A phenylalanine in a loop marks one flank of this site, beside a sheet whose strands carry hydrophobic side chains interspersed with asparagines and threonines. The target is the TATA-box-binding protein from Saprolegniaceae, and the binder is a helical minibinder of 63 residues. Nothing here is measured in a lab: every structure and every effect is computed.

Target sequence: MTKTTEAMAARPMTIANVVGSFTLGVKIDLKTLVLQARNVAFNPRRFSGASMRMRDPKATGVFFASGKVLVVGAESEELLTVAANRFVSIVQKIGYPDAALHYLLVHNITGSGALGFRIRLEGLHNEHYRFCTYEPELFHGLYYRMVEPKVCFIIFITGTVTACGATSWDDVLEGFEKLRPTLQKYELRSL

Starting binder: MSYGKELYEILFEFNKDPGKAYDRMKRLLKRIKSKKQSEKERKVVKAMKELQKYQFDVLKKLA

Backbone model:
């Protein structure tokens, strides 16, 4: 007999992570970055990018010799832009005065929230099978692919929801609100 | 072994250490490919890879 899992308290969707990229417009020497900047890790035997951690705003920049930069861990789209500009400033000070912010693009936004009730995932899957992947013996979350807006959700029996695959926060919020009444139909009541 | 749970964990590891997450993903996918998968396993792996494609496809292109 599977133990009853309690619902997590209701929480609005909040940003867990924003992933973006940009280019500096100049090639850089990653060894110089490691030697002259704080909080840089680079092990080329394992990964070709050098990672610089920034506390304010919170973000990690992954630098490639080409001048391409991946930014992860930003807490909003606005803070992604702030972080990117600060990474550029750091690189300029290290010896690349022609470095600039080019082609900043948001690739993925990850959100987390909770509906505040438990969900009968089997019922959801059976009636919405075209949008869902749910194989509980392999993974306890239900993968729900929403087409409009384009967002993927992972839904747990506790009512916890992870959103991913959107390029705007508004799409995540819209998708979550569309999902809410559907999931309400499958509320799993305590006995 | 639950590949679904490990793929889910890698989603969040990417937020902190993309290089480590990428290395972990590569090793996990190699392990998955070394075994014959059931149809259910293929579906779960496909769904989780689609969930994470923006993170890892971007990283591959930049590297």
């Amino acid at each position: 007999m599977t133990k009853t899992t309690e619902a997590m308290a209701a929480r609005p969707m909040t940003i867990a992570n924003v992933v973006g990229s940009f280019t500096l417009g100049v090639k850089i020497d990653l060894k110089t970055l490691v030697l002259q900047a704080r909080n840089v890790a680079f092990n080329p035997r394992r990964f070709s990018g050098a990672s610089m951690r920034m506390r304010d705003p919170k973000a990690t920049g992954v630098f490639f010799a080409s001048g391409k930069v991946l930014v992860v861990g930003a807490e909003s789209e606005e803070l992604l832009t702030v972080a990117a500009n600060r990474f550029v400033s750091i690189v300029q000070k290290i010896g690349y005065p022609d470095a600039a912010l080019h082609y900043l693009l948001v690739h993925n936004i990850t959100g987390s929230g909770a509906l505040g009730f438990r969900i009968r995932l089997e019922g959801l899957h059976n009636e919405h099978y075209r949008f869902c992947t749910y194989e509980p013996e392999l993974f306890h979350g239900l993968y729900y692919r929403m087409v409009e807006p384009k967002v993927c959700f992972i839904i747990f029996i506790t009512g916890t929801v992870t959103a991913c695959g959107a390029t705007s926060w508004d799409d995540v919020l819209e998708g979550f609100e569309k999902l809410r009444p559907t999931l309400q139909k499958y509320e799993l009541r305590s006995l | 072994m639950s590949y679904g749970k490990e793929l889910y964990e890698i989603l969040f590891e990417f937020n902190k250490d993309p290089g480590k997450a990428y290395d972990r993903m590569k090793r996990l996918l190699k392990r998955i490919k070394s075994k014959k998968q059931s149809e259910k396993e293929r579906k779960v792996v496909k769904a989780m890879k689609e969930l994470q494609k923006y993170q890892f496809d971007v990283l591959k292109k930049l590297a």

The binder meets the sheet mainly through its first and third helices, while its second lies by that phenylalanine, the target's Phe47. Each mutant is compared with the reference, the best design up to that point. All swaps are in the binder.

## Mutant 1: K5P and K43R

K5P with K43R is predicted to be harmless, with no real change either way. Pro5 rests against the target's Phe139, which Lys5 only grazes. Arg43 keeps the positive charge and the salt bridge to the target's Glu135, so the chemistry there stays much the same. The starting design remains the reference.

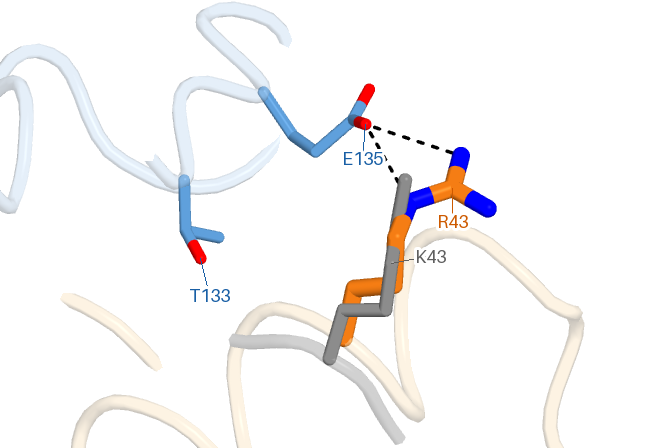
K43R near the target's Thr133 and Glu135, with the old side chain gray, the new one orange and target residues blue. Each close-up shows one of several predicted models, with close polar atoms joined by dashes; the description keeps to bonds found in a majority of the models.

## Mutant 2: L11Y and L62F

Together, L11Y and L62F are predicted to be helpful. Leu11 has no stable partner, whereas Tyr11 lies against the target's Thr110 and Cys164 and hydrogen-bonds to Asn108 and Thr110. A ring tipped with a hydroxyl plausibly suits this partly polar surface. In the third helix, Phe62 keeps the leucine's contacts with the target's Phe64, Lys68 and Leu70 and extends to Ser21 and Val69. Either swap could supply the gain, and both enter the reference.

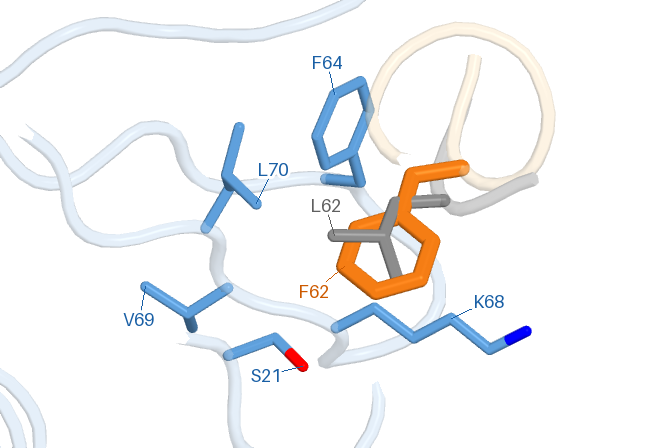
L62F among the target's Ser21, Phe64, Lys68, Val69 and Leu70.

## Mutant 3: N15L and Y54N

The pairing of N15L and Y54N is predicted to be helpful. Leu15 stays against the target's Asn17, hydrogen-bonding through the backbone, and adds contact with Thr110. Asn54 exchanges the tyrosine's packing on the target's Asn108 and Gly165 for hydrogen bonds to the backbone of His107 and Gly165. A short amide may suit those backbone groups better than a ring does, though the swaps' separate shares are unknown. Both are carried forward.

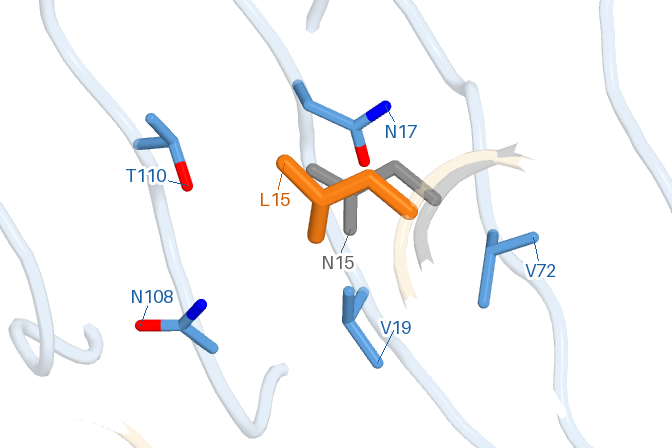
N15L beside the target's Asn17, Val19 and Thr110.

## Mutant 4: Y8F and A63M

Y8F and A63M are predicted to be harmless. Phe8 loses the hydrogen bond to the target's Thr162 but still covers Phe139, Ile154 and Phe156, suggesting that the ring matters more than the hydroxyl. At the binder's end, Met63 reaches the target's Phe47 and Phe64 more fully than alanine, while the binder's Tyr22 loses Phe47. Neither swap is kept.

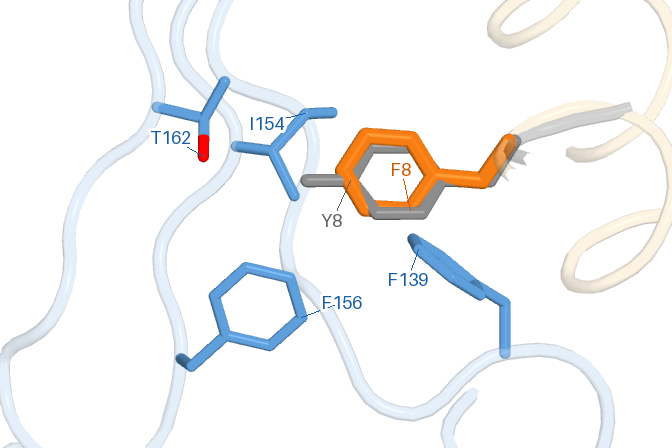
Y8F against the target's Phe139, Ile154, Phe156 and Thr162.

## Mutant 5: Y11L and V58P

For Y11L with V58P, the predicted effect is severely harmful. Leu11 forfeits the tyrosine's hydrogen bonds and merely brushes the target's Thr162 and Cys164. Pro58 still meets the target's His107, but proline lacks the amide hydrogen that a helix needs and may distort the third helix. Either could contribute, and the mutant is dropped.

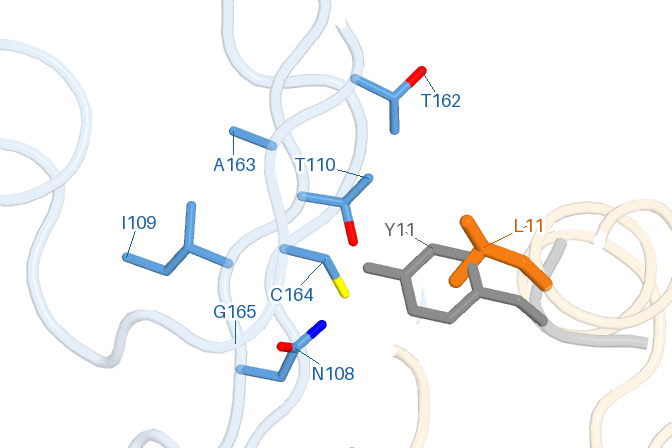
Y11L near the target's Asn108, Thr110, Thr162 and Cys164.

## Mutant 6: Y22F and E41D

Combining Y22F with E41D is predicted to be harmless. Phe22 lies on the target's Phe47 as the tyrosine does, so the hydroxyl seems dispensable. Asp41 settles against the target's Leu138, which Glu41 hardly reaches, while the binder's Lys40 loses its salt bridge to Glu137. The reference stands.

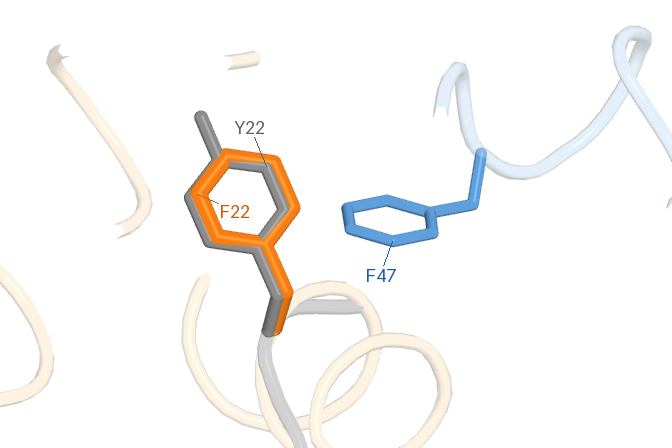
Y22F next to the target's Phe47.

## Mutant 7: G19W and F62E

G19W with F62E is predicted to be very harmful. Glu62 retains the target's Phe64 and finds hydrogen bonds with Ser48 and Ser66, but abandons Ser21, Lys68, Val69 and Leu70. A carboxylate is probably a poor fit for this largely nonpolar patch. Trp19, replacing glycine in the second helix, spreads over the target's Phe47, Gly49, Val62 and Phe64. Its bulk may displace the binder's Tyr22 and Leu59, which both lose Phe47. Both swaps are discarded.

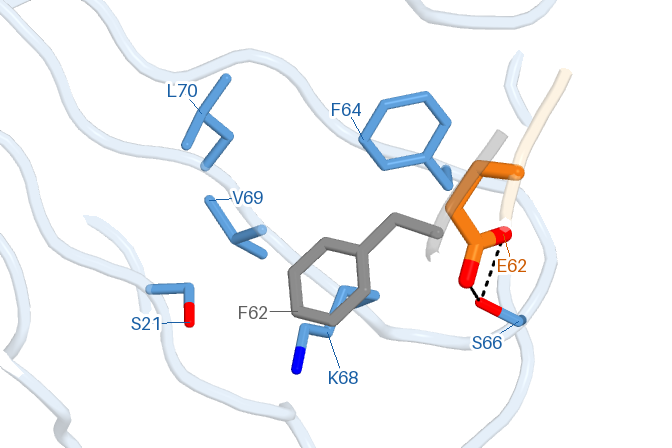
F62E with the target's Phe64, Ser66, Lys68 and Leu70.

## Mutant 8: E50D and A63L

The predicted effect of E50D and A63L is harmless. The shorter Asp50 loses the glutamate's hydrogen bond to the target's Tyr143 and its salt bridge to Arg145. Leu63, like methionine before it, gains the target's Phe47 and Phe64 as the binder's Tyr22 loses Phe47. These changes may be minor or may cancel, and the reference is unchanged.

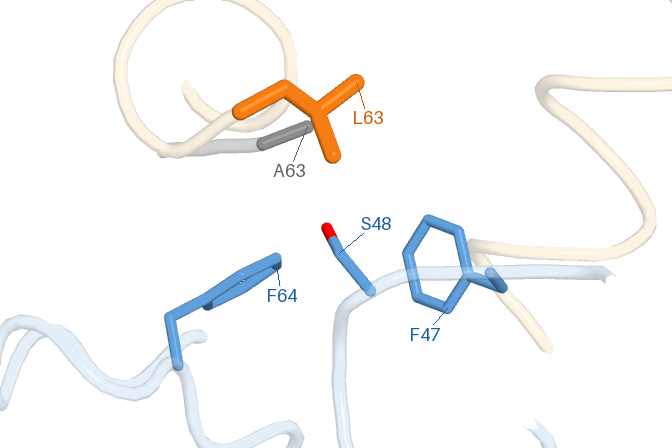
A63L by the target's Phe47, Ser48 and Phe64.

## Mutant 9: A47L and L51F

A47L and L51F, neighbors on the third helix, are predicted to be harmful. Leu47 meets the same target residues as alanine, Thr133 and Tyr143. Phe51 keeps the target's Ile154 and Cys164 but trades Tyr143 for Cys152. The binder's Lys40, Met48 and Glu50 also lose contacts, suggesting that the combined bulk unseats the helix. Neither is retained.

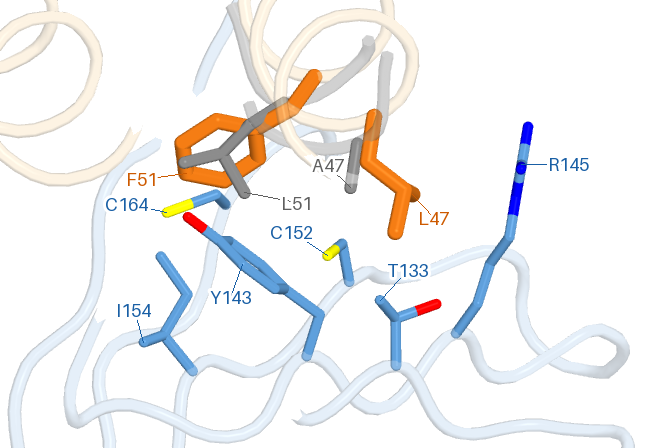
L51F and A47L facing the target's Thr133, Tyr143, Cys152, Ile154 and Cys164.

## Mutant 10: P18D and E50V

With P18D and E50V, the change is predicted to be strongly harmful. Pro18, early in the second helix, sits on the target's Val62, Leu70 and Val72. Asp18 keeps only Val62 and hydrogen-bonds to Ser51, bringing charge to a hydrophobic patch. Val50 loses the glutamate's bonds to the target's Tyr143 and Arg145. Since Asp50 loses them in a tolerated mutant, position 18 is the likelier cause, though it is not isolated. The mutant is set aside.

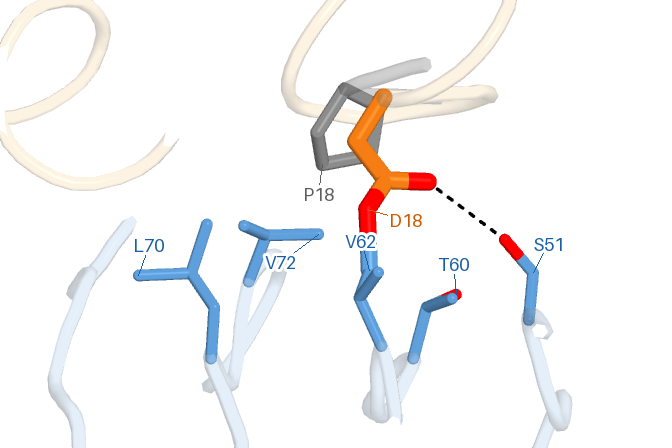
P18D near the target's Ser51, Val62, Leu70 and Val72.

## Mutant 11: E50F and V58K

E50F plus V58K is predicted to be very harmful. The mutant cannot be placed reliably on the target, so no new contacts explain the result. Phenylalanine cannot reproduce Glu50's bonds to the target's Tyr143 and Arg145, and lysine puts a long, charged chain where Val58 meets His107. The reference stays.

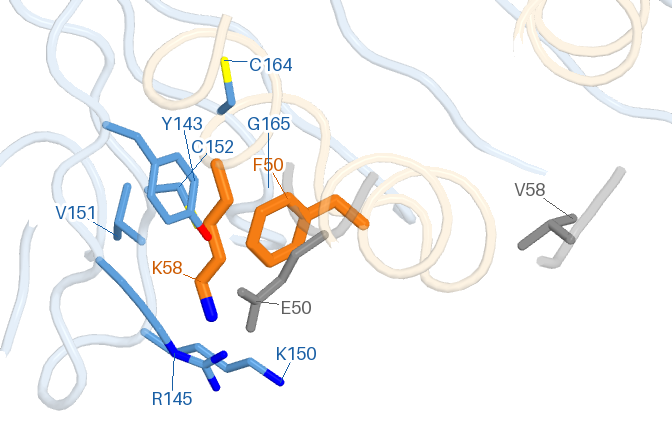
V58K and E50F laid onto the reference's pose, with the target's Tyr143, Arg145, Lys150 and Gly165.

## Mutant 12: Y8W and L15F

Y8W and L15F together are predicted to be harmless. Trp8 keeps the target's Phe139, Ile154 and Phe156, replaces the hydrogen bond to Thr162 with packing, and reaches Cys164. Phe15 adds the target's Val19 but loses the backbone hydrogen bond to Asn17. The first helix apparently has room for larger rings without profiting from them, and neither swap is adopted.

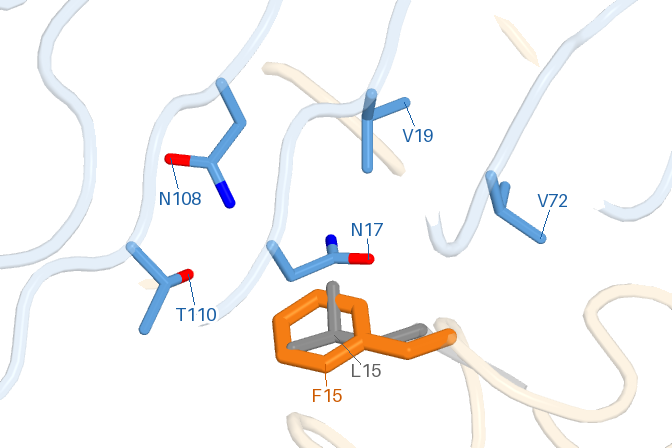
L15F over the target's Asn17, Val19 and Thr110.

## Mutant 13: K40N and V44L

The prediction for K40N with V44L is a harmless change. Asn40 replaces salt bridges to the target's Glu135 and Glu137 with a hydrogen bond to Glu135. Leu44 keeps the target's Leu138 and shifts from Glu135 to Phe139. This acidic loop seems not to require a positive charge at position 40. The reference holds.

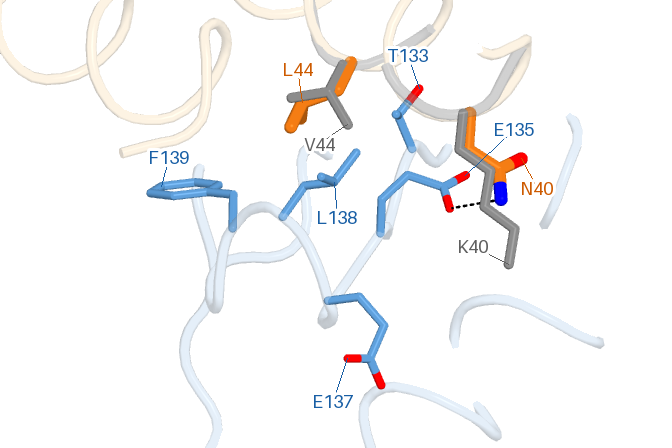
V44L and K40N along the target's Glu135, Glu137, Leu138 and Phe139.

## Mutant 14: G19E and L59M

G19E and L59M are predicted to be harmless. Glu19 leans on the target's Phe47, which glycine scarcely meets, so this position can accept a side chain. Met59 preserves the leucine's hydrophobic contact with the target's Phe47 and Leu70 but lets go of Phe64. Neither goes forward.

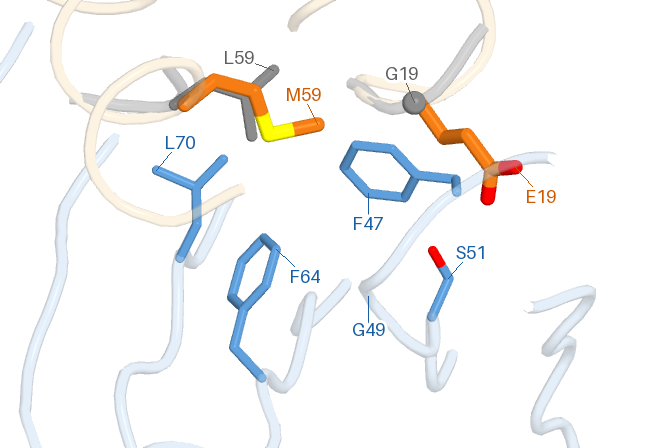
L59M and G19E around the target's Phe47, Phe64 and Leu70.

## Mutant 15: S2A and E50D

S2A alongside E50D is predicted to be harmless. Ala2, near the binder's start, lacks the serine's hydrogen bond to the backbone of the target's Leu138. Asp50 again falls short of bonding with Tyr143 and Arg145. With no new contact to compensate, these polar links appear expendable. The reference is retained.

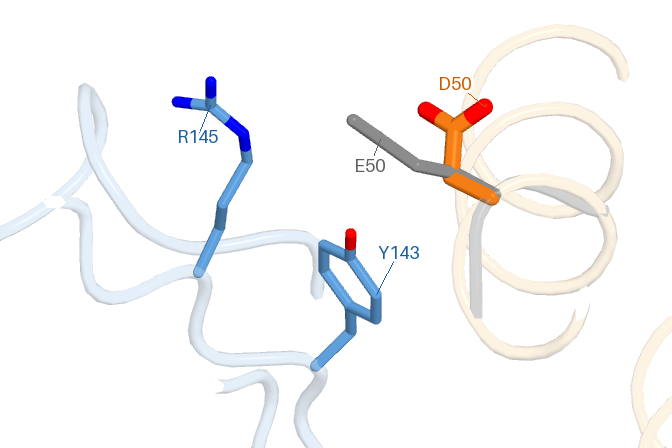
E50D opposite the target's Tyr143 and Arg145.

## Mutant 16: Q37P and F62L

For Q37P and F62L, the predicted result is harmless. Position 37 lies in a loop and makes no lasting target contact with either residue. Leu62 gives up the target's Ser21 and Val69 but keeps Phe64, Lys68 and Leu70. That leucine suffices here suggests that Tyr11 supplies much of the gain in mutant 2. Neither swap is kept.

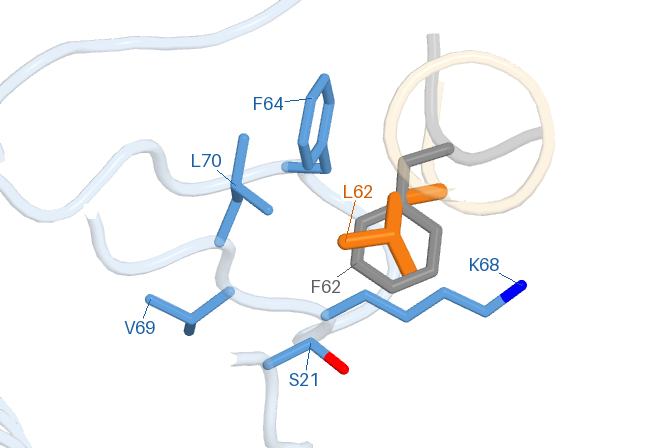
F62L among the target's Ser21, Phe64, Lys68, Val69 and Leu70.

## What the predictions favor

The best design is mutant 3, carrying L11Y, N15L, Y54N and L62F. It is predicted to be far better than the start, with a confidently modelled interface.

Final binder: MSYGKELYEIYFEFLKDPGKAYDRMKRLLKRIKSKKQSEKERKVVKAMKELQKNQFDVLKKFA

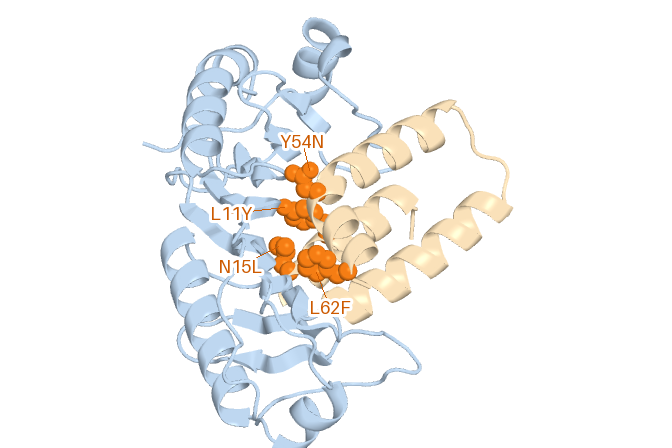
The final complex, with the target pale blue, the binder pale orange and the side chains that differ from the start as orange spheres.

The predictions favor hydrophobic cover at both ends of the sheet. Binder position 8 takes an aromatic ring over the target's Phe139, Ile154 and Phe156. Pro18 covers the target's Val62, Leu70 and Val72, while leucine or methionine at 59 and phenylalanine or leucine at 62 occupy the surface around Phe47, Phe64 and Leu70. Between these patches, the favored arrangement is Tyr11 bonding to the target's Asn108 and Thr110, leucine or phenylalanine at 15, and Asn54 bonding to the backbone of His107 and Gly165. Binder positions 2, 5, 40, 41, 43 and 63 appear permissive.

Because swaps come in pairs, the cautions are inferences. The predictions discourage acidic residues at binder positions 18 and 62, added bulk at 47 and 51 together, and proline or lysine in place of Val58. Tryptophan at 19 and hydrophobic residues at 50 appear only in harmful mutants and are likewise best avoided.